Researcher: The target is translation initiation factor 3 from a hydrothermal vent metagenome.

Its sequence is: MDYGKYKYQMSKKAHEAKKKQTVILVKEVKFRTRTDEHDFQFKLRNIKRFLGQGNKVKAAVFFRGREITHPEIGRVMLDRVIEDTKDIAVIEQMTKFEGRNMILILAPDAAIMSAVAKEKEAGHNKQVKEEKETPDKQIKEEKEGTV

The starting minibinder is: SRRARRRLIRRLRREGRRRIRILADFFASRLPSISESRIRSLEREVFRRSERHVRRIARAASPESIANPSPALDQLRIELKEEFLRRFRRRFLQ

Predicted complex (target, then binder):
């Protein structure tokens, strides 16, 4: 076996293993009952970004003082989050109180994340193939499934 | 009534456009290697095809569903998400 070919194959396996490593974090996004529309949209954009990264999101509405007597404000707010993320997320924990916080936990939608991951793999495999390319028979490795 | 069903159709079209845009924007932001124009082309195709889903759902809607369109809107959302993913896979993963 050619040592150069062996070394290349080992490097590629290391890249694939590293790429398959997945760290799932729970990102917290905090709201107040007085969160205005501009801040709401900013926080919603962050929620979508975190979900796109493959992370779970804990959306929390904190209630101070007499605000707790009007829980519907937080419920309406978190219902808006659910509606605007329905296509890219699933509910892992339904909206409920934990002390003075109203909590919702979202997880990324599996079908969406699968499609994103597969497209990124296709791009990576194309890049690896370009690095491996030679003028010989190996020009057609795509058909052979070489890596 | 016919008027209520027409209102349902208009609402379904508006919601469908919104849902397709959400998906297109998400994929565009997560996949910068795909040109935005190609994602917008996919968005337009899914929107054109959405009319079949809208008409079928509106035609099958009961009087109760016309009065409370939430289930019909959710059904459309699910069908358009699947349509978007099917077209995405065909265009970019084959």
């Amino acid at each position: 076996m050619d040592y150069g070919k062996y070394k290349y194959q080992m490097s590629k396996k290391a890249h694939e293993a590293k790429k398959k490593q997945t760290v799932i974090l729970v990102k917290e996004v905090k709201f107040r009952t007085r969160t205005d529309e501009h801040d709401f949209q900013f926080k919603l954009r962050n929620i979508k970004r975190f979900l796109g990264q493959g992370n779970k999101v804990k959306a929390a509405v904190f209630f101070r003082g007499r605000e707790i007597t009007h829980p519907e404000i937080g419920r309406v707010m978190l219902d808006r989050v659910i509606e605007d993320t329905k296509d890219i997320a699933v509910i892992e924990q339904m909206t409920k109180f934990e002390g003075r916080n109203m909590i919702l936990i979202l997880a990324p939608d599996a079908a969406i994340m699968s499609a994103v991951a597969k497209e990124k793999e296709a791009g990576h495999n194309k890049q690896v193939k370009e690095e491996k390319e030679t003028p010989d028979k190996q020009i057609k490795e795509e058909k052979e499934g070489t890596v | 009534s016919r008027r209520a069903r027409r209102r349902l159709i208009r609402r379904l079209r508006r919601e469908g456009r919104r849902r397709i845009r959400i998906l297109a924007d998400f994929f565009a932001s997560r996949l910068p290697s795909i040109s935005e124009s190609r994602i917008r082309s996919l968005e337009r195709e899914v929107f054109r095809r959405s009319e079949r889903h809208v008409r079928r759902i509106a035609r099958a809607a009961s009087p109760e569903s016309i009065a409370n369109p939430s289930p019909a809107l959710d059904q459309l959302r699910i069908e358009l998400k699947e349509e978007f993913l099917r077209r995405f896979r065909r265009r970019f993963l084959q």

Modeller: All structures and binding changes here are computed predictions, unconfirmed by measurement.

Researcher: Binder Arg19 forms salt bridges with target Glu83 and Asp87 and hydrogen-bonds to Glu83's backbone, while binder Ser33 grazes target Glu119. Does the R19P, S33Q variant gain or lose affinity?

Modeller: It loses predicted affinity, so the starting design remains the parent sequence. No reliable bound arrangement emerges. Proline removes the charge and may disturb the first helix, though neither mutation is tested alone.

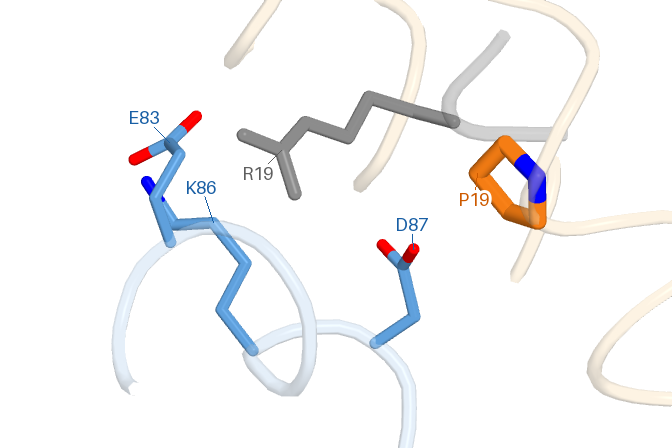
R19P is shown near target Glu83, Lys86 and Asp87, with the old side chain gray, the new one orange and target residues blue. Each close-up shows one of several predicted models, with close polar atoms joined by dashes; only those that persist from model to model count as bonds in the text.

Researcher: Binder Leu23, like Arg19, contacts target Asp87. Were the binder to carry R19Y and L23Y, how would it fare?

Modeller: Likely far worse than the parent sequence. Its placement is uncertain, but two bulky, neutral rings probably suit this acidic patch poorly.

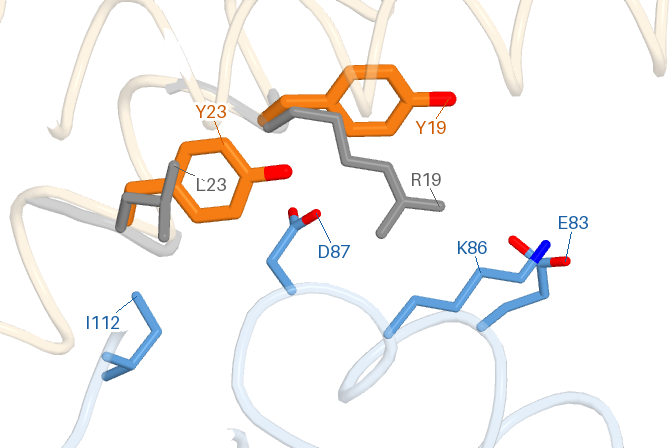
R19Y and L23Y are overlaid on the parent's pose near target Glu83, Lys86, Asp87 and Ile112.

Researcher: Binder Leu31, in a loop, rests against target Glu119 and Lys120. Does pairing R19Y with L31N weaken or strengthen the association?

Modeller: It greatly weakens the modelled association, leaving no dependable docking. Losing both the Arg19 salt bridges and the loop's nonpolar packing could be responsible.

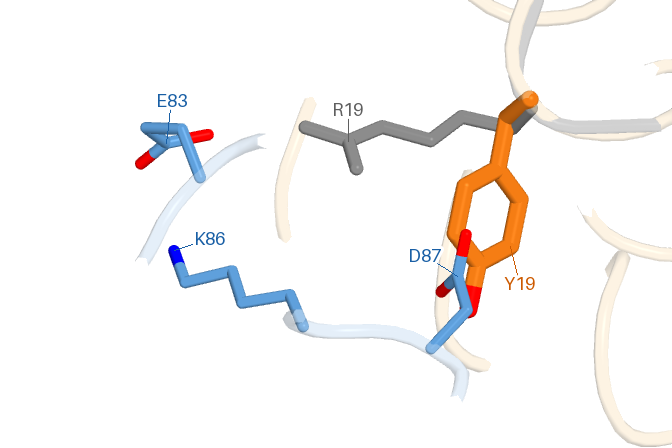
R19Y is overlaid on the parent's pose near target Glu83, Lys86 and Asp87.

Researcher: Binder Arg89 only brushes target Ala111. Does the R19F, R89I variant enhance binding?

Modeller: No, predicted binding falls sharply, and the complex is poorly defined. Phenylalanine cannot form Arg19's salt bridges either, which I suspect matters more than the marginal Arg89 contact.

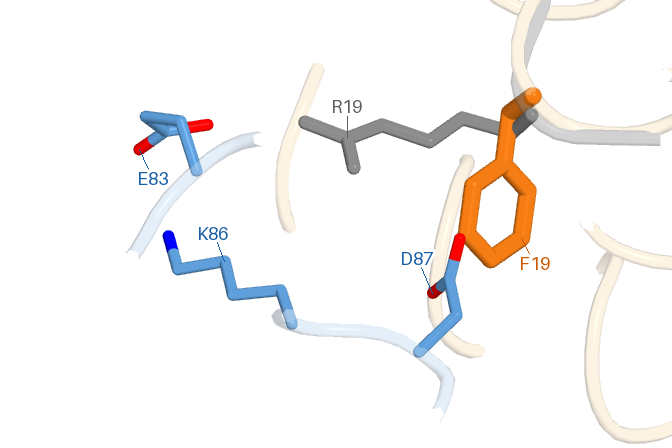
R19F is overlaid on the parent's pose near target Glu83, Lys86 and Asp87.

Researcher: Binder Ile22 hardly reaches target Asp84, and binder Asp74 forms a salt bridge with target Lys86. Tell me whether the I22N, D74E variant gains or loses affinity.

Modeller: It gains predicted affinity and becomes the parent sequence. On the binder, Asn22 makes no lasting contact, Glu74 keeps the bridge, and Glu15 now lies near the like-charged target Glu83. Glutamate's longer reach may help, but the contacts do not clearly explain the gain.

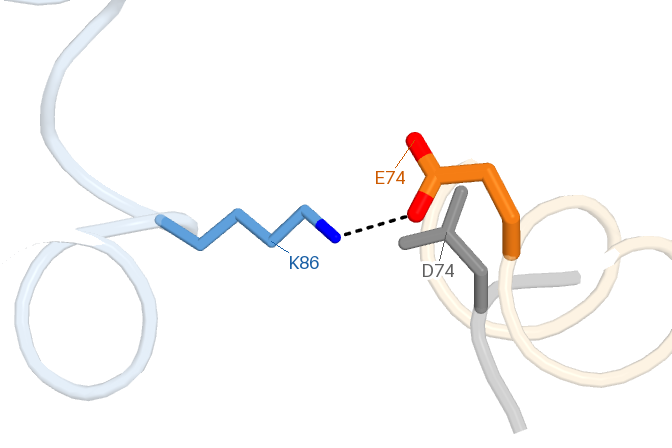
D74E is shown beside target Lys86.

Researcher: Binder Phe26 lies against target Gly52, Ile88 and Ile112, and binder Phe88 against target Ala115 and Glu119. How would a binder carrying F26D and F88Y fare?

Modeller: Likely worse than the parent sequence. The binder shifts: its Asp26 retains only target Ile88, its Tyr88 only target Ala115, and neighbouring packing loosens. Placing a charge in a hydrophobic patch is a plausible cause.

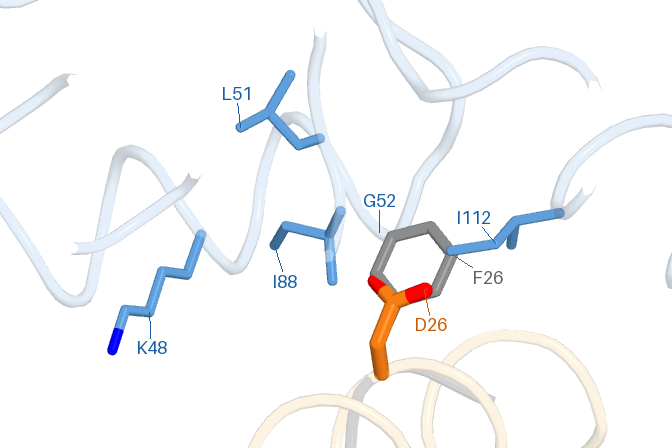
F26D is shown near target Lys48, Leu51, Gly52, Ile88 and Ile112, with the parent overlaid on the new pose.

Researcher: Binder Lys81, in the fourth helix, pairs with target Asp109 and leans on target Ile112. Does K81N weaken or strengthen the association?

Modeller: It is predicted to weaken it greatly, with no trustworthy placement. Asparagine lacks the charge and is probably too short to replace the packing.

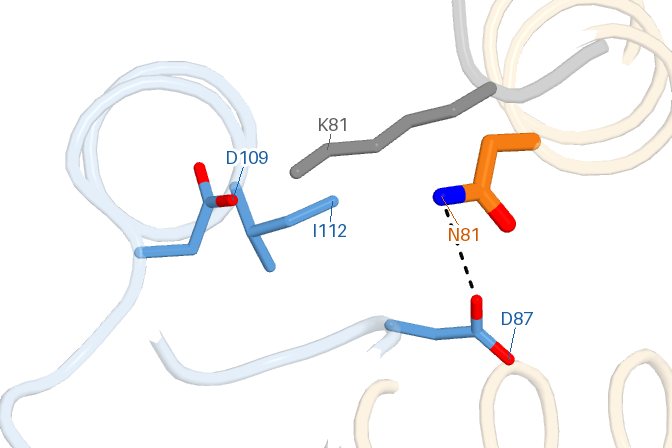
K81N is shown near target Asp87, Asp109 and Ile112.

Researcher: Binder Arg77 lies along target Lys86 and Asp87, hydrogen-bonding to the former's backbone and forming a salt bridge with the latter. Does R77N enhance binding?

Modeller: No, it reduces computed binding. Asn77 only skims those residues, while binder Arg19 comes against the positive target Lys86. Arg77's bonds apparently outweigh its own repulsion from that lysine.

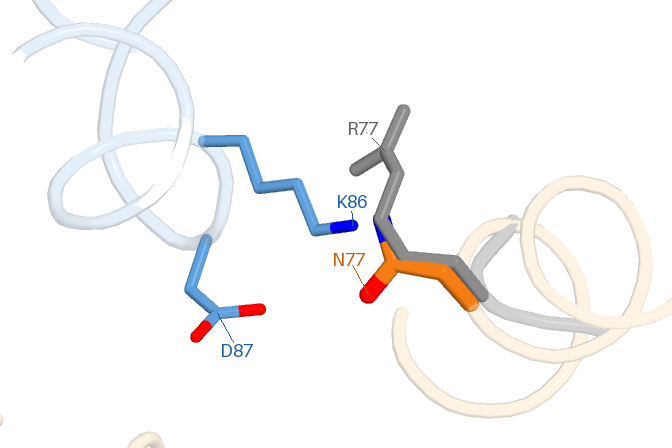
R77N is shown near target Lys86 and Asp87.

Researcher: Binder Arg38, in the second helix, has no persistent target contact, while binder Leu93, near the chain's end, touches target Lys118 and Glu119. Does the R38Q, L93Q variant gain or lose affinity?

Modeller: It gains affinity in the prediction, and both mutations join the parent sequence. Gln38 stays out of contact, whereas Gln93 keeps the packing and adds a hydrogen bond to target Ala115's backbone. That bond may contribute, although the pair cannot be separated.

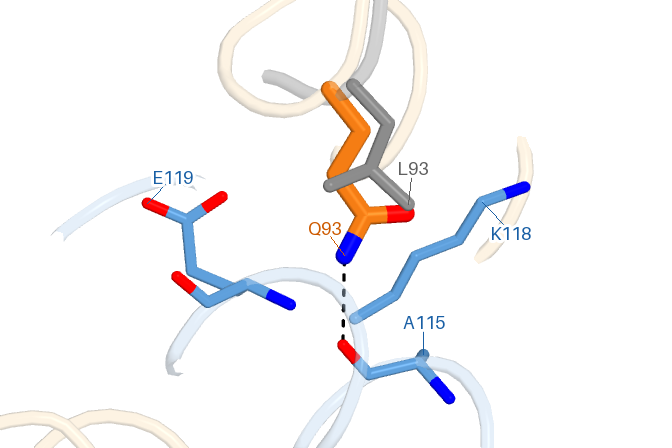
L93Q is shown near target Ala115, Lys118 and Glu119.

Researcher: Binder Phe27 nestles against target Ile112, Ala115 and Val116. Were the binder to carry F27W, how would it fare?

Modeller: Likely far worse than the parent sequence. Trp27 loses target Val116, and binder Leu31 and Phe88 lose target Lys120 and Ala115 respectively, though binder Ser33 gains a hydrogen bond to target Glu119. The larger ring seems to disrupt a close fit.

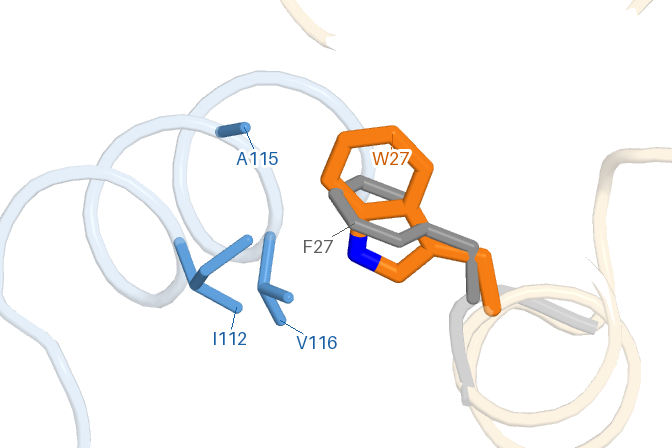
F27W is shown near target Ile112, Ala115 and Val116, with the parent overlaid on the new pose.

Researcher: Binder Leu23 touches target Asp87, and binder Gln93 bonds to target Ala115. Does the L23Y, Q93L variant weaken or strengthen the association?

Modeller: It weakens the predicted association considerably. Leu93 loses the backbone bond. Tyr23 reaches target Ile112, but despite other new contacts, binder Arg18 loses its bridge to target Asp84, and binder Arg19 its bond to target Glu83's backbone. Crowding by tyrosine may compound the loss at position 93.

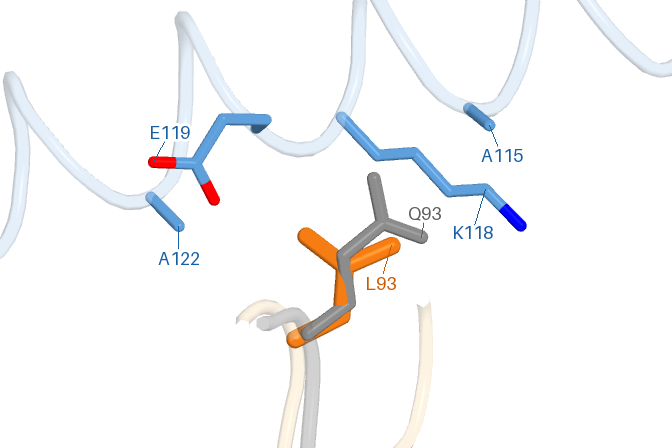
Q93L is shown near target Ala115, Lys118, Glu119 and Ala122.

Researcher: Binder Glu74 pairs with target Lys86. Binder Lys81 pairs with target Asp109, touches target Asp87 and Ile112, and bonds to Asp87's backbone. Does the E74Q, K81R variant enhance binding?

Modeller: No, modelled binding drops. Gln74 disengages, Arg81 keeps only the Asp109 bridge, and binder Arg77 loses its bridge to target Asp87. Charge may matter at 74, and shape as well as charge at 81.

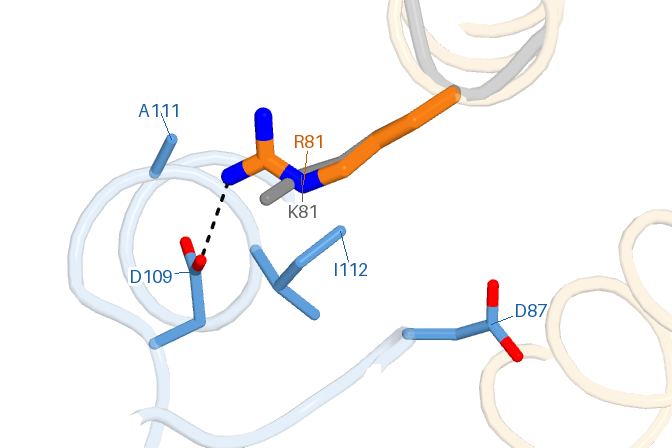
K81R is shown near target Asp87, Asp109, Ala111 and Ile112, with the parent overlaid on the new pose.

Researcher: Binder Arg30, ending the first helix, touches target Gly52 and sits near target Lys120. Tell me whether R30V gains or loses affinity.

Modeller: It gains predicted affinity and enters the parent sequence. Val30 keeps Gly52 and adds target Val116, probably extending the hydrophobic patch while relieving repulsion from Lys120.

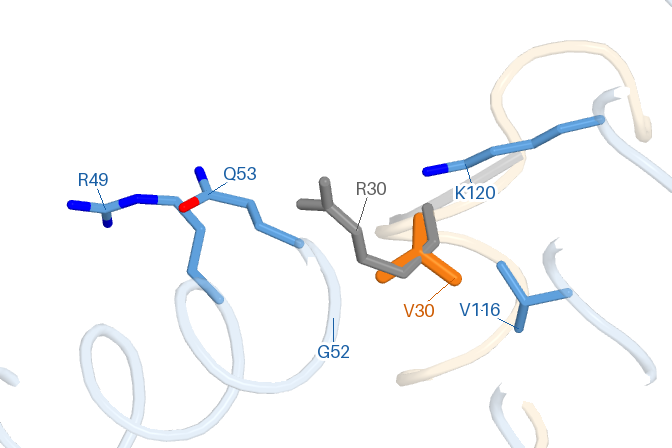
R30V is shown near target Arg49, Gly52, Gln53, Val116 and Lys120.

Researcher: Binder Arg19 still bridges target Glu83 and Asp87, and binder Leu31 now covers target Val116, Glu119 and Lys120. How would R19Y with L31G fare?

Modeller: Likely far worse than the parent sequence. Tyr19 scarcely meets Asp87, Gly31 just grazes Glu119, and binder Arg18 loses its salt bridge. Both ends of the interface appear to loosen, one lacking a charge and the other a side chain.

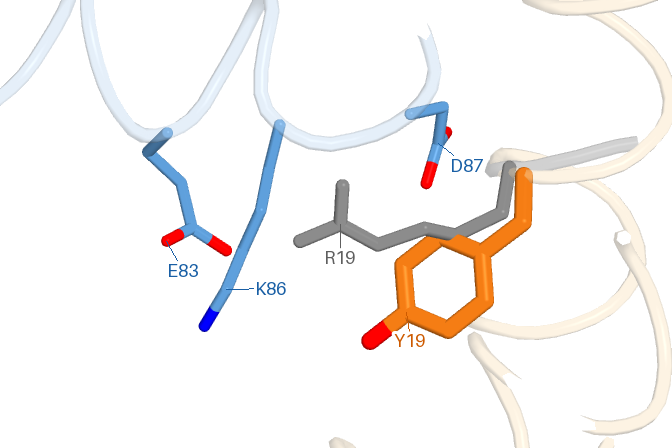
R19Y is shown near target Glu83, Lys86 and Asp87.

Researcher: Binder Glu15 sits near target Glu83, and binder Lys81 engages target Asp87, Asp109 and Ile112. Does the E15M, K81E variant weaken or strengthen the association?

Modeller: It severely weakens the computed association, and no credible complex forms. Glutamate facing two aspartates probably costs more than removing the repulsion at position 15 could repay.

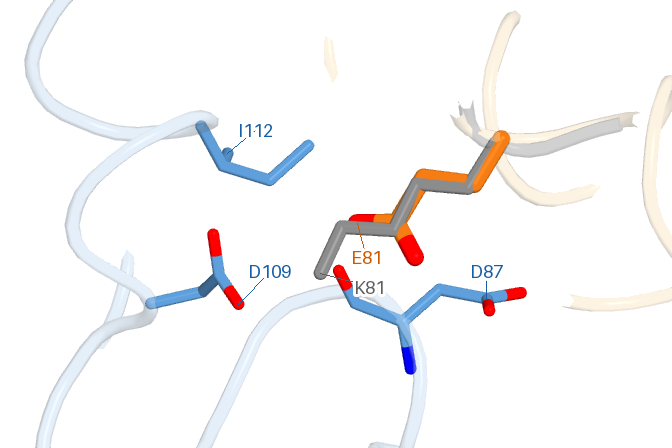
K81E is overlaid on the parent's pose near target Asp87, Asp109 and Ile112.

Researcher: Binder Leu31 contacts target Val116, Glu119 and Lys120, while binder Arg77 holds target Lys86 and Asp87. Does the L31V, R77N variant enhance binding?

Modeller: No, expected binding is much reduced. Val31 misses Lys120, Asn77 only brushes Lys86, and binder Val30 and Lys81 also lose contacts. Shortening residue 31 may add to the penalty seen with R77N alone.

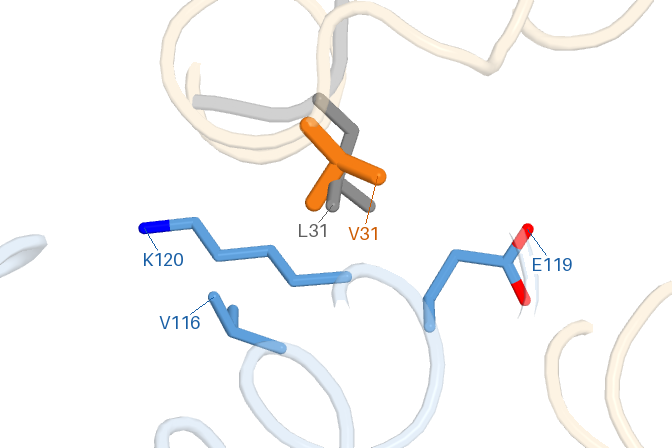
L31V is shown near target Val116, Glu119 and Lys120.

Researcher: Which design is best overall?

Modeller: The one carrying I22N, R30V, R38Q, D74E and L93Q, which is predicted to bind far better than the start, with a confidently modelled interface.

Its sequence is: SRRARRRLIRRLRREGRRRIRNLADFFASVLPSISESQIRSLEREVFRRSERHVRRIARAASPESIANPSPALEQLRIELKEEFLRRFRRRFQQ

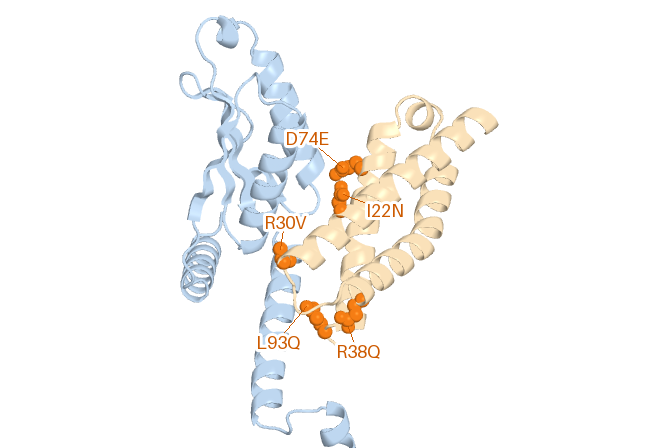
The final complex shows the target in pale blue, the binder in pale orange and the mutated side chains as orange spheres.

Researcher: What does this target want from a binder?

Modeller: The predictions favor a hydrophobic centre flanked by complementary charges. Binder Phe26, Phe27, Val30, Leu31, Leu85 and Phe88 cover the target surface around Gly52, Ile88, Ile112, Ala115 and Val116. Single mutations support phenylalanine over tryptophan at 27 and valine over arginine at 30.

Alongside, binder Arg18, Arg19, Arg77 and Lys81 offer long, positive side chains to target Glu83, Asp84, Asp87 and Asp109. The evidence is cleanest for Lys81 and Arg77, although every variant replacing Arg19 also fares worse. Paired mutations more tentatively favor glutamate at binder position 74, facing target Lys86, and glutamine at 93, bonding to target Ala115's backbone.

On the binder, the predictions argue against removing positive charge at 19, 77 or 81, adding bulk at 23 or 27, placing an acid at 26, or shortening Leu31.